Interviewer: The target is CheY, or a CheY-like receiver domain, from Flavobacteriaceae.

Target sequence: MTETTICIIDDDKIYQSLTKKMLLRFHENSNILQFMNGKEALEYFRSKIYQNEHLPRIVLLDINMPVMDGWEFLGKLEELETDFKSIKIHIVSSSIAIADMEKAKGNHNIASYITKPIRLDIIKNLFS

Starting binder: NEDKKEDIIILLEFLIEVFVAAFNLEDIRVINKGDGNYSVEIIPKKKLSKKEYKKLSKKFKKMLIRYLVQNGYPVEVVLEGENFVILKPAREED

Predicted starting complex, target first:
């Protein structure tokens, strides 16, 4: 039995805890990987890519984070690996700015733009 | 329907659990007042200053209301006290 890894990259401890509880409630066999900023997440992905190891299947990526924001993380990740077909990257943001939504639309590596707070039906259907 | 109602109960339970743990609270009580309104009260383990209560209450109320609205249960604030809020279901747009 292979566990699916879901990565949460978000600096808000409350959202981190709540999202993890919701994910485990509806996807109980998932491995939940959590990072509080883009830099720590990037170091993890860089290491996995270097070692030719499996990457998380799903990434829930916040935009506004300290140290390294979500756009910077995505840009640097794209420099390391250009084929993200095995990874579903979802932006999860409080921003309703059209510029952020258009930027996400223009990036083929982004599966969707989700406005915080993430709805339960989205969590339930995350692997669909 | 029943599935949607169960989901909102689960969300509320998780939100309470997360806040109680994160802020070392005794409880967060949600009471149906019987007139369609709900009282939400934060119960700390030890006395907080008025300013501390207000900050915590504001954060929880904002998050609760946003989650309810986002999941199809719009509410509005009827009354806001120092450590409680009374919420009313809002009508769908006419």
């Amino acid at each position: 039995m292979t566990e699916t890894t879901i990565c949460i990259i978000d600096d808000d401890k409350i959202y981190q805890s709540l999202t993890k509880k919701m994910l485990l409630r509806f996807h109980e066999n998932s491995n939940i990987l959590q990072f509080m900023n883009g830099k720590e997440a990037l170091e993890y992905f860089r290491s996995k890519i270097y070692q030719n190891e499996h990457l998380p299947r799903i990434v829930l990526l916040d935009i506004n984070m300290p140290v390294m924001d979500g756009w910077e993380f995505l840009g640097k990740l794209e420099e390391l690996e250009t084929d993200f077909k095995s990874i579903k990257i979802h932006i999860v943001s409080s921003s309703i700015a059209i510029a952020d939504m258009e930027k996400a639309k223009g990036n083929h590596n982004i599966a969707s733009y989700i406005t915080k707070p993430i709805r339960l039906d989205i969590i339930k259907n995350l692997f669909s | 329907n029943e599935d949607k109602k169960e989901d909102i109960i689960i969300l509320l339970e998780f939100l309470i659990e997360v806040f109680v743990a994160a802020f070392n609270l005794e409880d967060i009580r949600v009471i149906n007042k019987g007139d369609g309104n709900y009282s939400v009260e934060i119960i700390p383990k030890k006395k907080l200053s008025k300013k501390e209560y207000k900050k915590l209450s504001k954060k929880f109320k904002k998050m609760l209301i946003r989650y309810l609205v986002q999941n199809g249960y719009p509410v509005e604030v009827v009354l806001e006290g120092e450590n409680f809020v009374i919420l009313k279901p809002a009508r769908e747009e006419d």

Designer: All structures and binding effects here are computed estimates, untested by experiment.

Interviewer: What does F14L do in the binder's first helix?

Designer: It is predicted to bind better and is carried forward. Leucine keeps phenylalanine's contacts with target K21 and M22 but gives up R25. Binder I10 now meets target F26 and binder E17 rests against target K21, although binder F19 and R66 lose packing. The smaller side chain may let its neighbors settle closer.

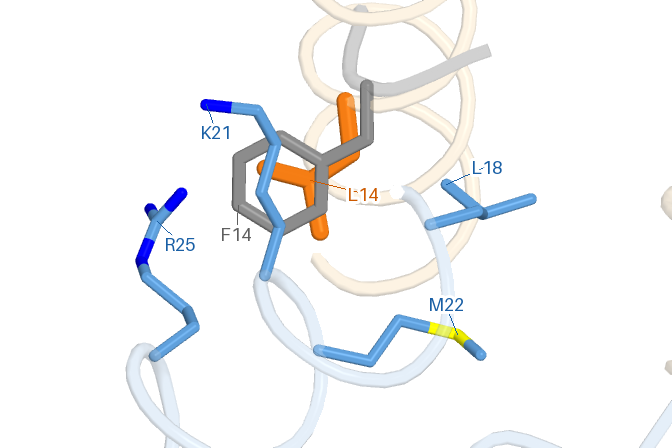
F14L beside target L18, K21, M22 and R25, with the old side chain gray, the new one orange and target residues blue. These views use one predicted model apiece and draw its polar contacts as dashes; some don't hold up in repeat predictions, and the text doesn't count them.

Interviewer: And L15N, next door?

Designer: It is far less likely to bind, by the model, which finds no reliable placement for it. Leucine lay against target L18, and a polar amide probably suits that greasy spot poorly.

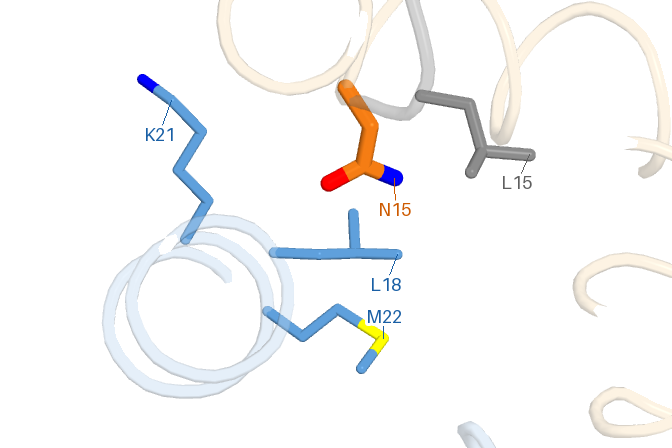
L15N overlaid on the earlier design's pose, near target L18, K21 and M22.

Interviewer: How about L11V and E17Q, with Y67D and N71S in the second helix?

Designer: They come out far behind in the prediction, with no dependable pose. Binder E17 had a salt bridge to target K21, binder Y67 covered target L18 and P117, and binder N71 hydrogen-bonded to the backbone of target L120. Disturbing any of these could matter.

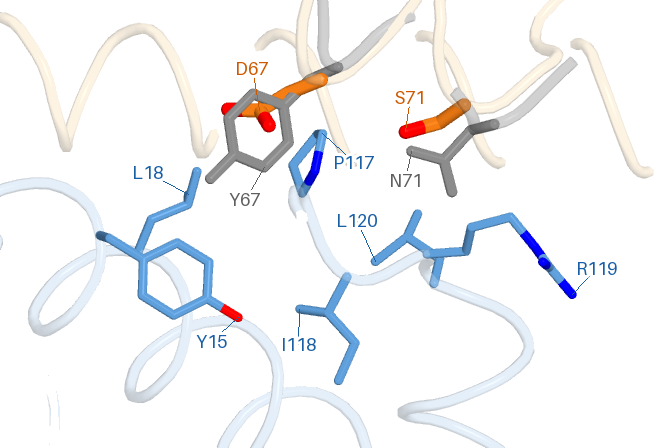
Y67D and N71S overlaid on the earlier pose, near target L18, P117, R119 and L120.

Interviewer: What happens with A22E, M63V, R66E and F84V?

Designer: The set is computed to be favorable and joins F14L in the best design so far. Binder A22 only grazed target I14, whereas glutamate reaches target K13, whose charge may suit it. Binder E66 sits more firmly on target P117 than arginine did. Binder V63 eases off target I14 while binder F19 regains it, and V84, on a binder strand, has no lasting target contact. No single mutation can take the credit.

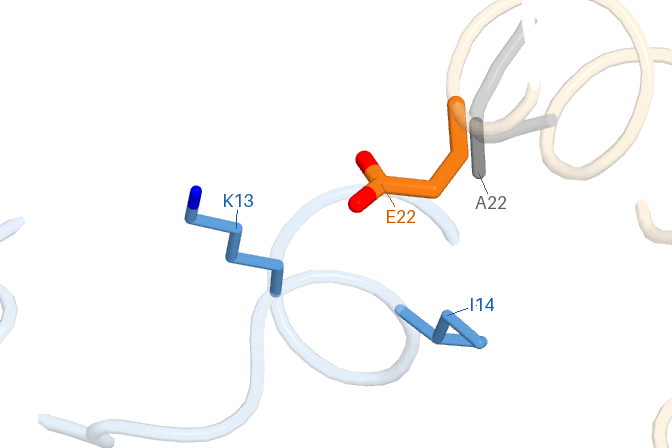
A22E beside target K13 and I14.

Interviewer: Then D7P, L11K, K59Y and Y67I?

Designer: Binding is predicted to be much worse. Proline removes binder D7's salt bridge to target K124, and isoleucine loses most of Y67's hold on target L18 and P117. New hydrogen bonds, from binder K11 to the target I118 backbone and binder Y59 to target D12, apparently cannot compensate.

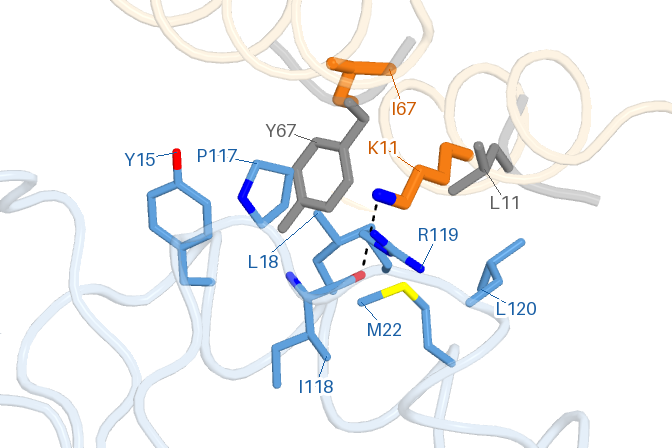
L11K and Y67I near target L18, P117, I118 and L120.

Interviewer: Where do L11A, L14R, E17D and Y67N land?

Designer: Far behind in the prediction, without a trustworthy pose. Binder L11 had touched target L120, and binder L14 target K21 and M22. Alanine offers less nonpolar surface and arginine brings positive charge near a lysine, though shortening binder E17 and Y67 could matter as much.

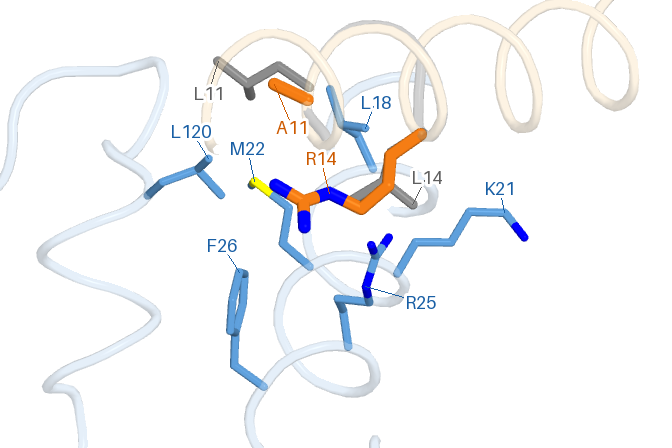
L14R and L11A overlaid on the earlier pose, near target K21, M22, R25 and L120.

Interviewer: What about V18I, F19M, Y67D and Q70F?

Designer: That round is computed to be strongly unfavorable, and its placement is uncertain. Binder V18 nestled among target I14, S17, L18 and K21, where room may be limited. Binder Q70 hydrogen-bonded to the backbone of target T115 and P117, which a phenylalanine side chain cannot do.

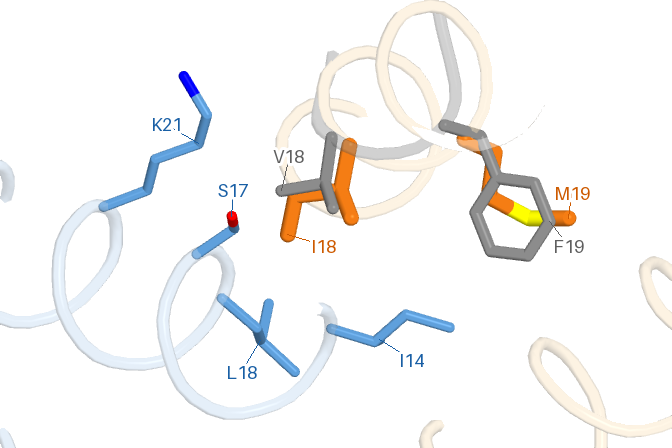
V18I and F19M near target I14, S17, L18 and K21.

Interviewer: How do D7S, I10V, F23H and K59R fare?

Designer: They are predicted to bind much worse. Serine drops the salt bridge to target K124, valine lets go of target F26, and histidine loses phenylalanine's contact with target I14. Arginine finds no steady partner. Both ends of the binder's first helix seem to loosen.

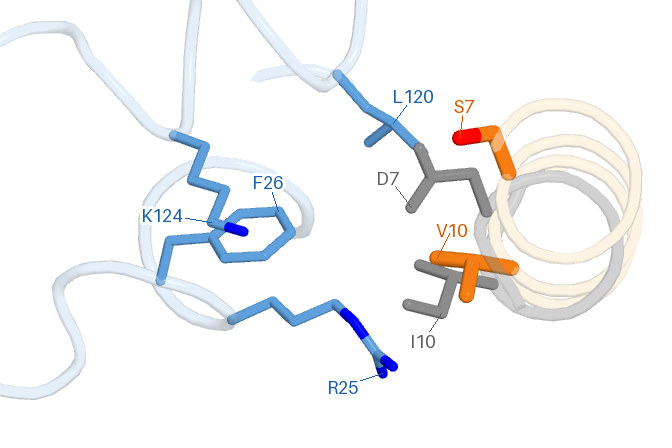
I10V and D7S near target R25, F26, L120 and K124.

Interviewer: And D7W, L15V, E22L and E66H?

Designer: They come out behind in the prediction. Tryptophan spreads over target L120, D121 and K124 but forfeits the salt bridge, and binder I10 loses target F26. The other mutations keep or add packing, so extra contact alone seems insufficient. Removing three acids facing a basic surface may be the cost.

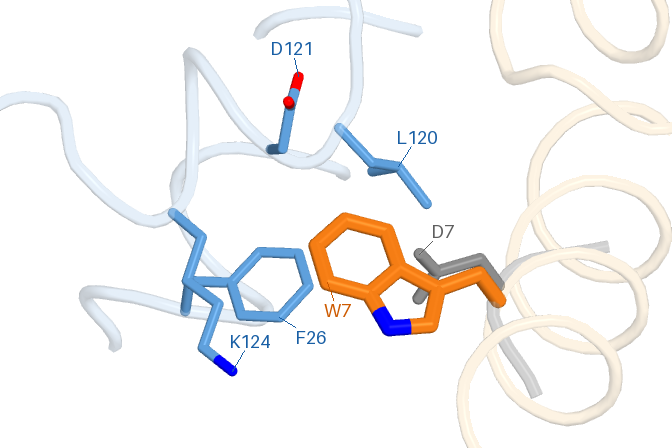
D7W beside target F26, L120, D121 and K124.

Interviewer: What follows from I10W, L15W, Y67V and Q70Y?

Designer: The design is much less likely to bind, by the model. The pose shifts, binder V67 lacks tyrosine's contacts with target L18 and P117, and binder Y70 lacks glutamine's backbone hydrogen bonds. Both tryptophans touch the target, but their bulk may push the first helix out of register.

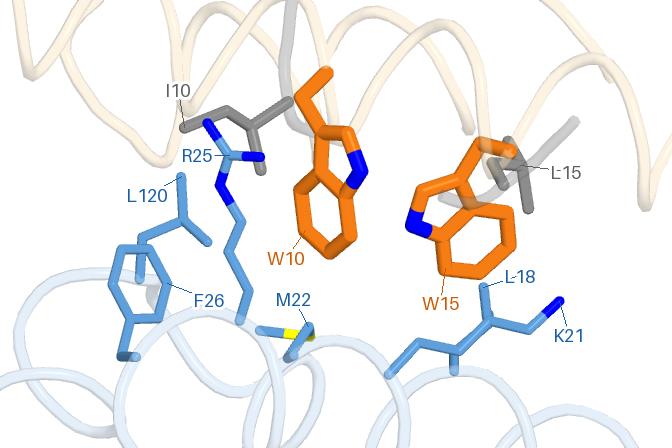
I10W and L15W near target L18, K21, M22 and R25.

Interviewer: What about I65K alone?

Designer: The prediction is essentially unchanged, and the mutation is not kept. Neither side chain at this second-helix position steadily touches the target, which probably explains the tolerance.

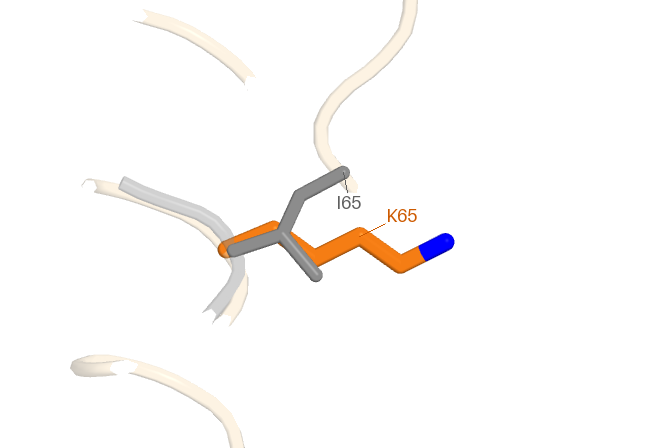
I65K, with no target residue close enough to draw.

Interviewer: And L14F, restoring the starting residue?

Designer: It is predicted to bind worse. The ring regains target R25, but binder I10 loses target F26 and binder E17 loses its packing against target K21. This mirrors the first round and supports the idea that leucine leaves its neighbors room.

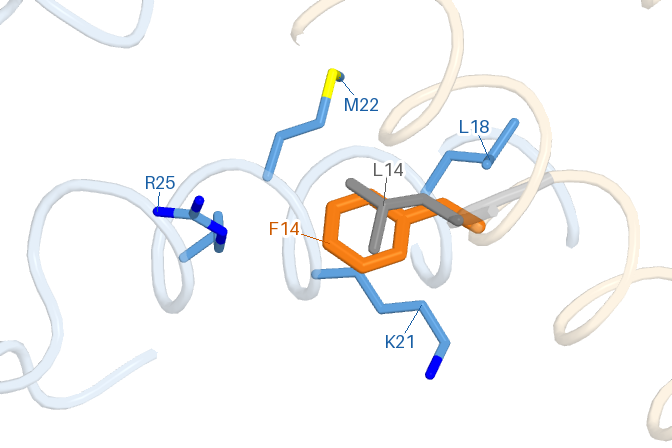
L14F beside target L18, K21, M22 and R25.

Interviewer: How do D7N, L11I, F19M and E22D compare with the best design so far?

Designer: They are computed to be highly unfavorable. Asparagine trades the salt bridge with target K124 for a hydrogen bond, while isoleucine still meets target L120. Methionine only brushes target I14, which binder F23 also leaves. Binder D22 gains a salt bridge to target K13, apparently too little to offset those losses.

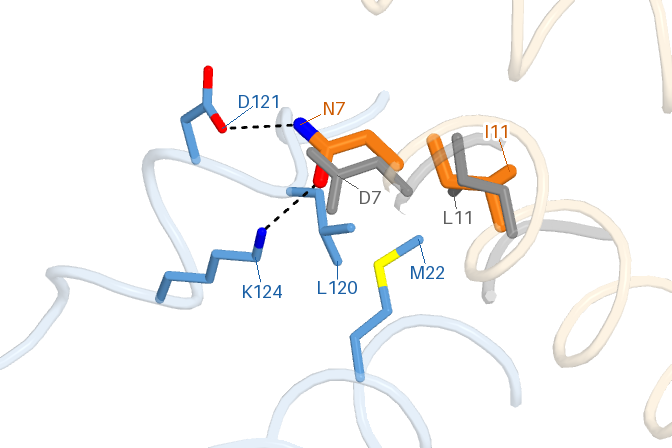
D7N and L11I near target M22, L120, D121 and K124.

Interviewer: What of V18Y, E22F, F23R and Y67Q?

Designer: They fall far behind in the prediction, with no convincing docked arrangement. Tyrosine may be too large for binder V18's niche, while F23R and Y67Q remove rings that covered target I14, L18 and P117. Their effects cannot be separated.

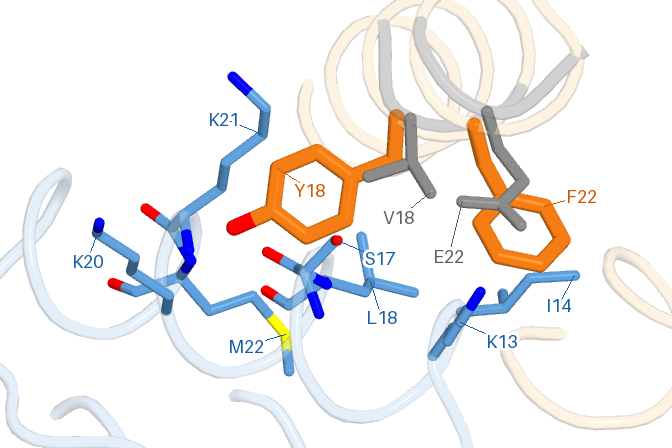
V18Y and E22F overlaid on the earlier pose, near target K13, I14, S17, L18 and K21.

Interviewer: And L15E, E17K, F19Y and Y67F?

Designer: Binding is far less likely, by the model, and the pose is unresolved. E17K puts a positive charge opposite target K21, its former salt-bridge partner, and L15E puts an acid near target L18. With those alongside, the round cannot show whether binder Y67's hydroxyl matters.

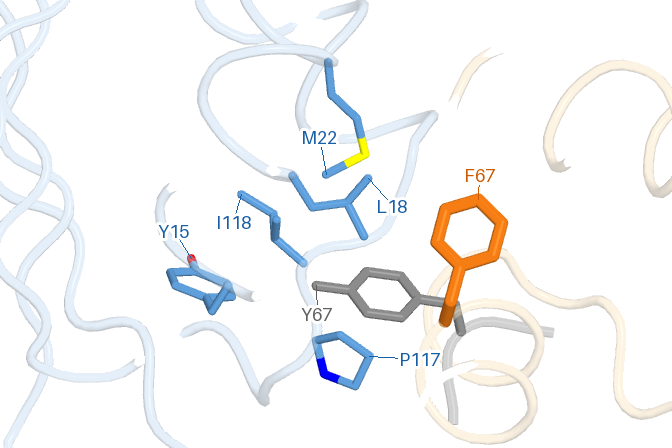
Y67F overlaid on the earlier pose, near target Y15, L18 and P117.

Interviewer: What does F19Y do by itself?

Designer: It is computed to be unfavorable. Binder positions 19 and 23 both lose target I14, and binder Q70 loses its hydrogen bond to target T115. The added hydroxyl probably fits poorly in this nonpolar cluster.

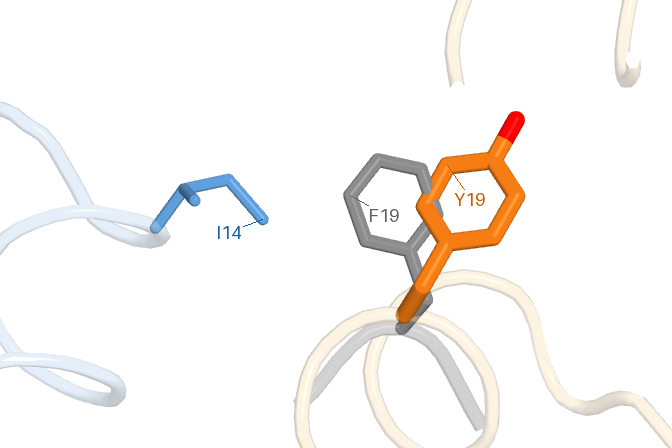
F19Y beside target I14.

Interviewer: How about L14M, V18L, E22Q and N71E?

Designer: They are predicted to bind far worse, and the binder cannot be placed reliably. Leucine may crowd the site valine filled beside target S17 and L18, and glutamate may not reproduce asparagine's bond to the target L120 backbone.

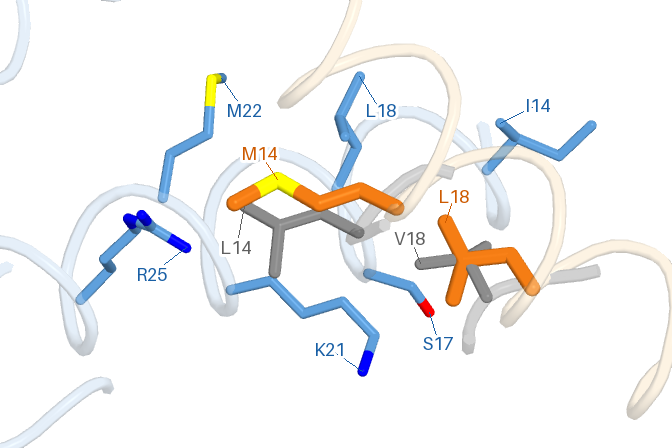
V18L and L14M near target I14, S17, L18, K21 and M22.

Interviewer: And I10L, E13K, F19W and E66D?

Designer: They come out behind in the prediction. Target R25 loses both its salt bridge with binder E13 and its packing with binder position 10. Tryptophan only skims target I14, and the shorter aspartate hardly reaches target P117. Binder F23 and Q70 lose contacts too, so the cost may be shared.

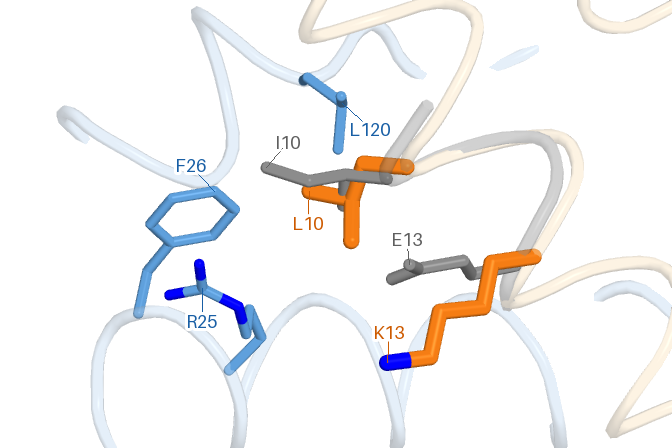
I10L and E13K near target R25, F26 and L120.

Interviewer: Which design is best overall?

Designer: The one carrying F14L, A22E, M63V, R66E and F84V. It is predicted to bind far better than the start, with a confidently modeled interface.

Final sequence: NEDKKEDIIILLELLIEVFVAEFNLEDIRVINKGDGNYSVEIIPKKKLSKKEYKKLSKKFKKVLIEYLVQNGYPVEVVLEGENVVILKPAREED

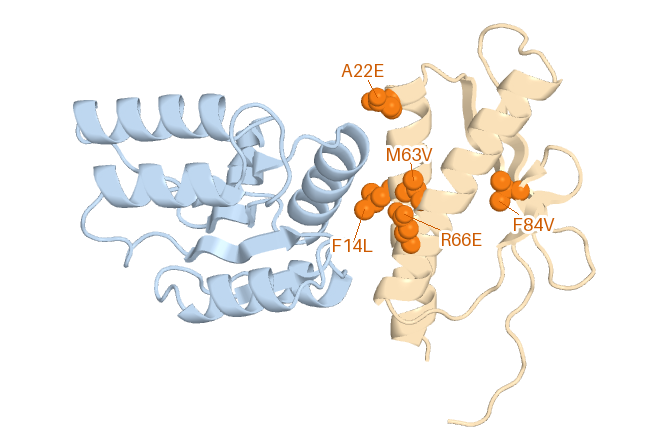
The whole final complex, with the target pale blue, the binder pale orange and side chains that differ from the start as orange spheres.

Interviewer: What does this target want from a binder?

Designer: The predictions favor a closely fitted nonpolar face on the first helix. Binder I10 meets target R25 and F26, binder L11 meets target L120, and binder L14 lies against target K21 and M22. Binder L15 and compact V18 sit by target L18, while binder F19 and F23 cover target I14. Single mutations support leucine over phenylalanine at 14, leucine over asparagine at 15, and phenylalanine over tyrosine at 19.

Around that face they favor acids, with binder D7, E13, E17 and E22 opposite target K124, R25, K21 and K13, respectively. On the second helix, they favor binder Y67 against target L18 and P117, and the amides of binder Q70 and N71 bonding to the target backbone at T115, P117 and L120. These preferences rest on contacts and combined mutations, so they are less certain individually.

The predictions argue against putting polar groups in the nonpolar face, crowding the first helix with larger rings, removing the acids that form salt bridges, or giving up the backbone hydrogen bonds.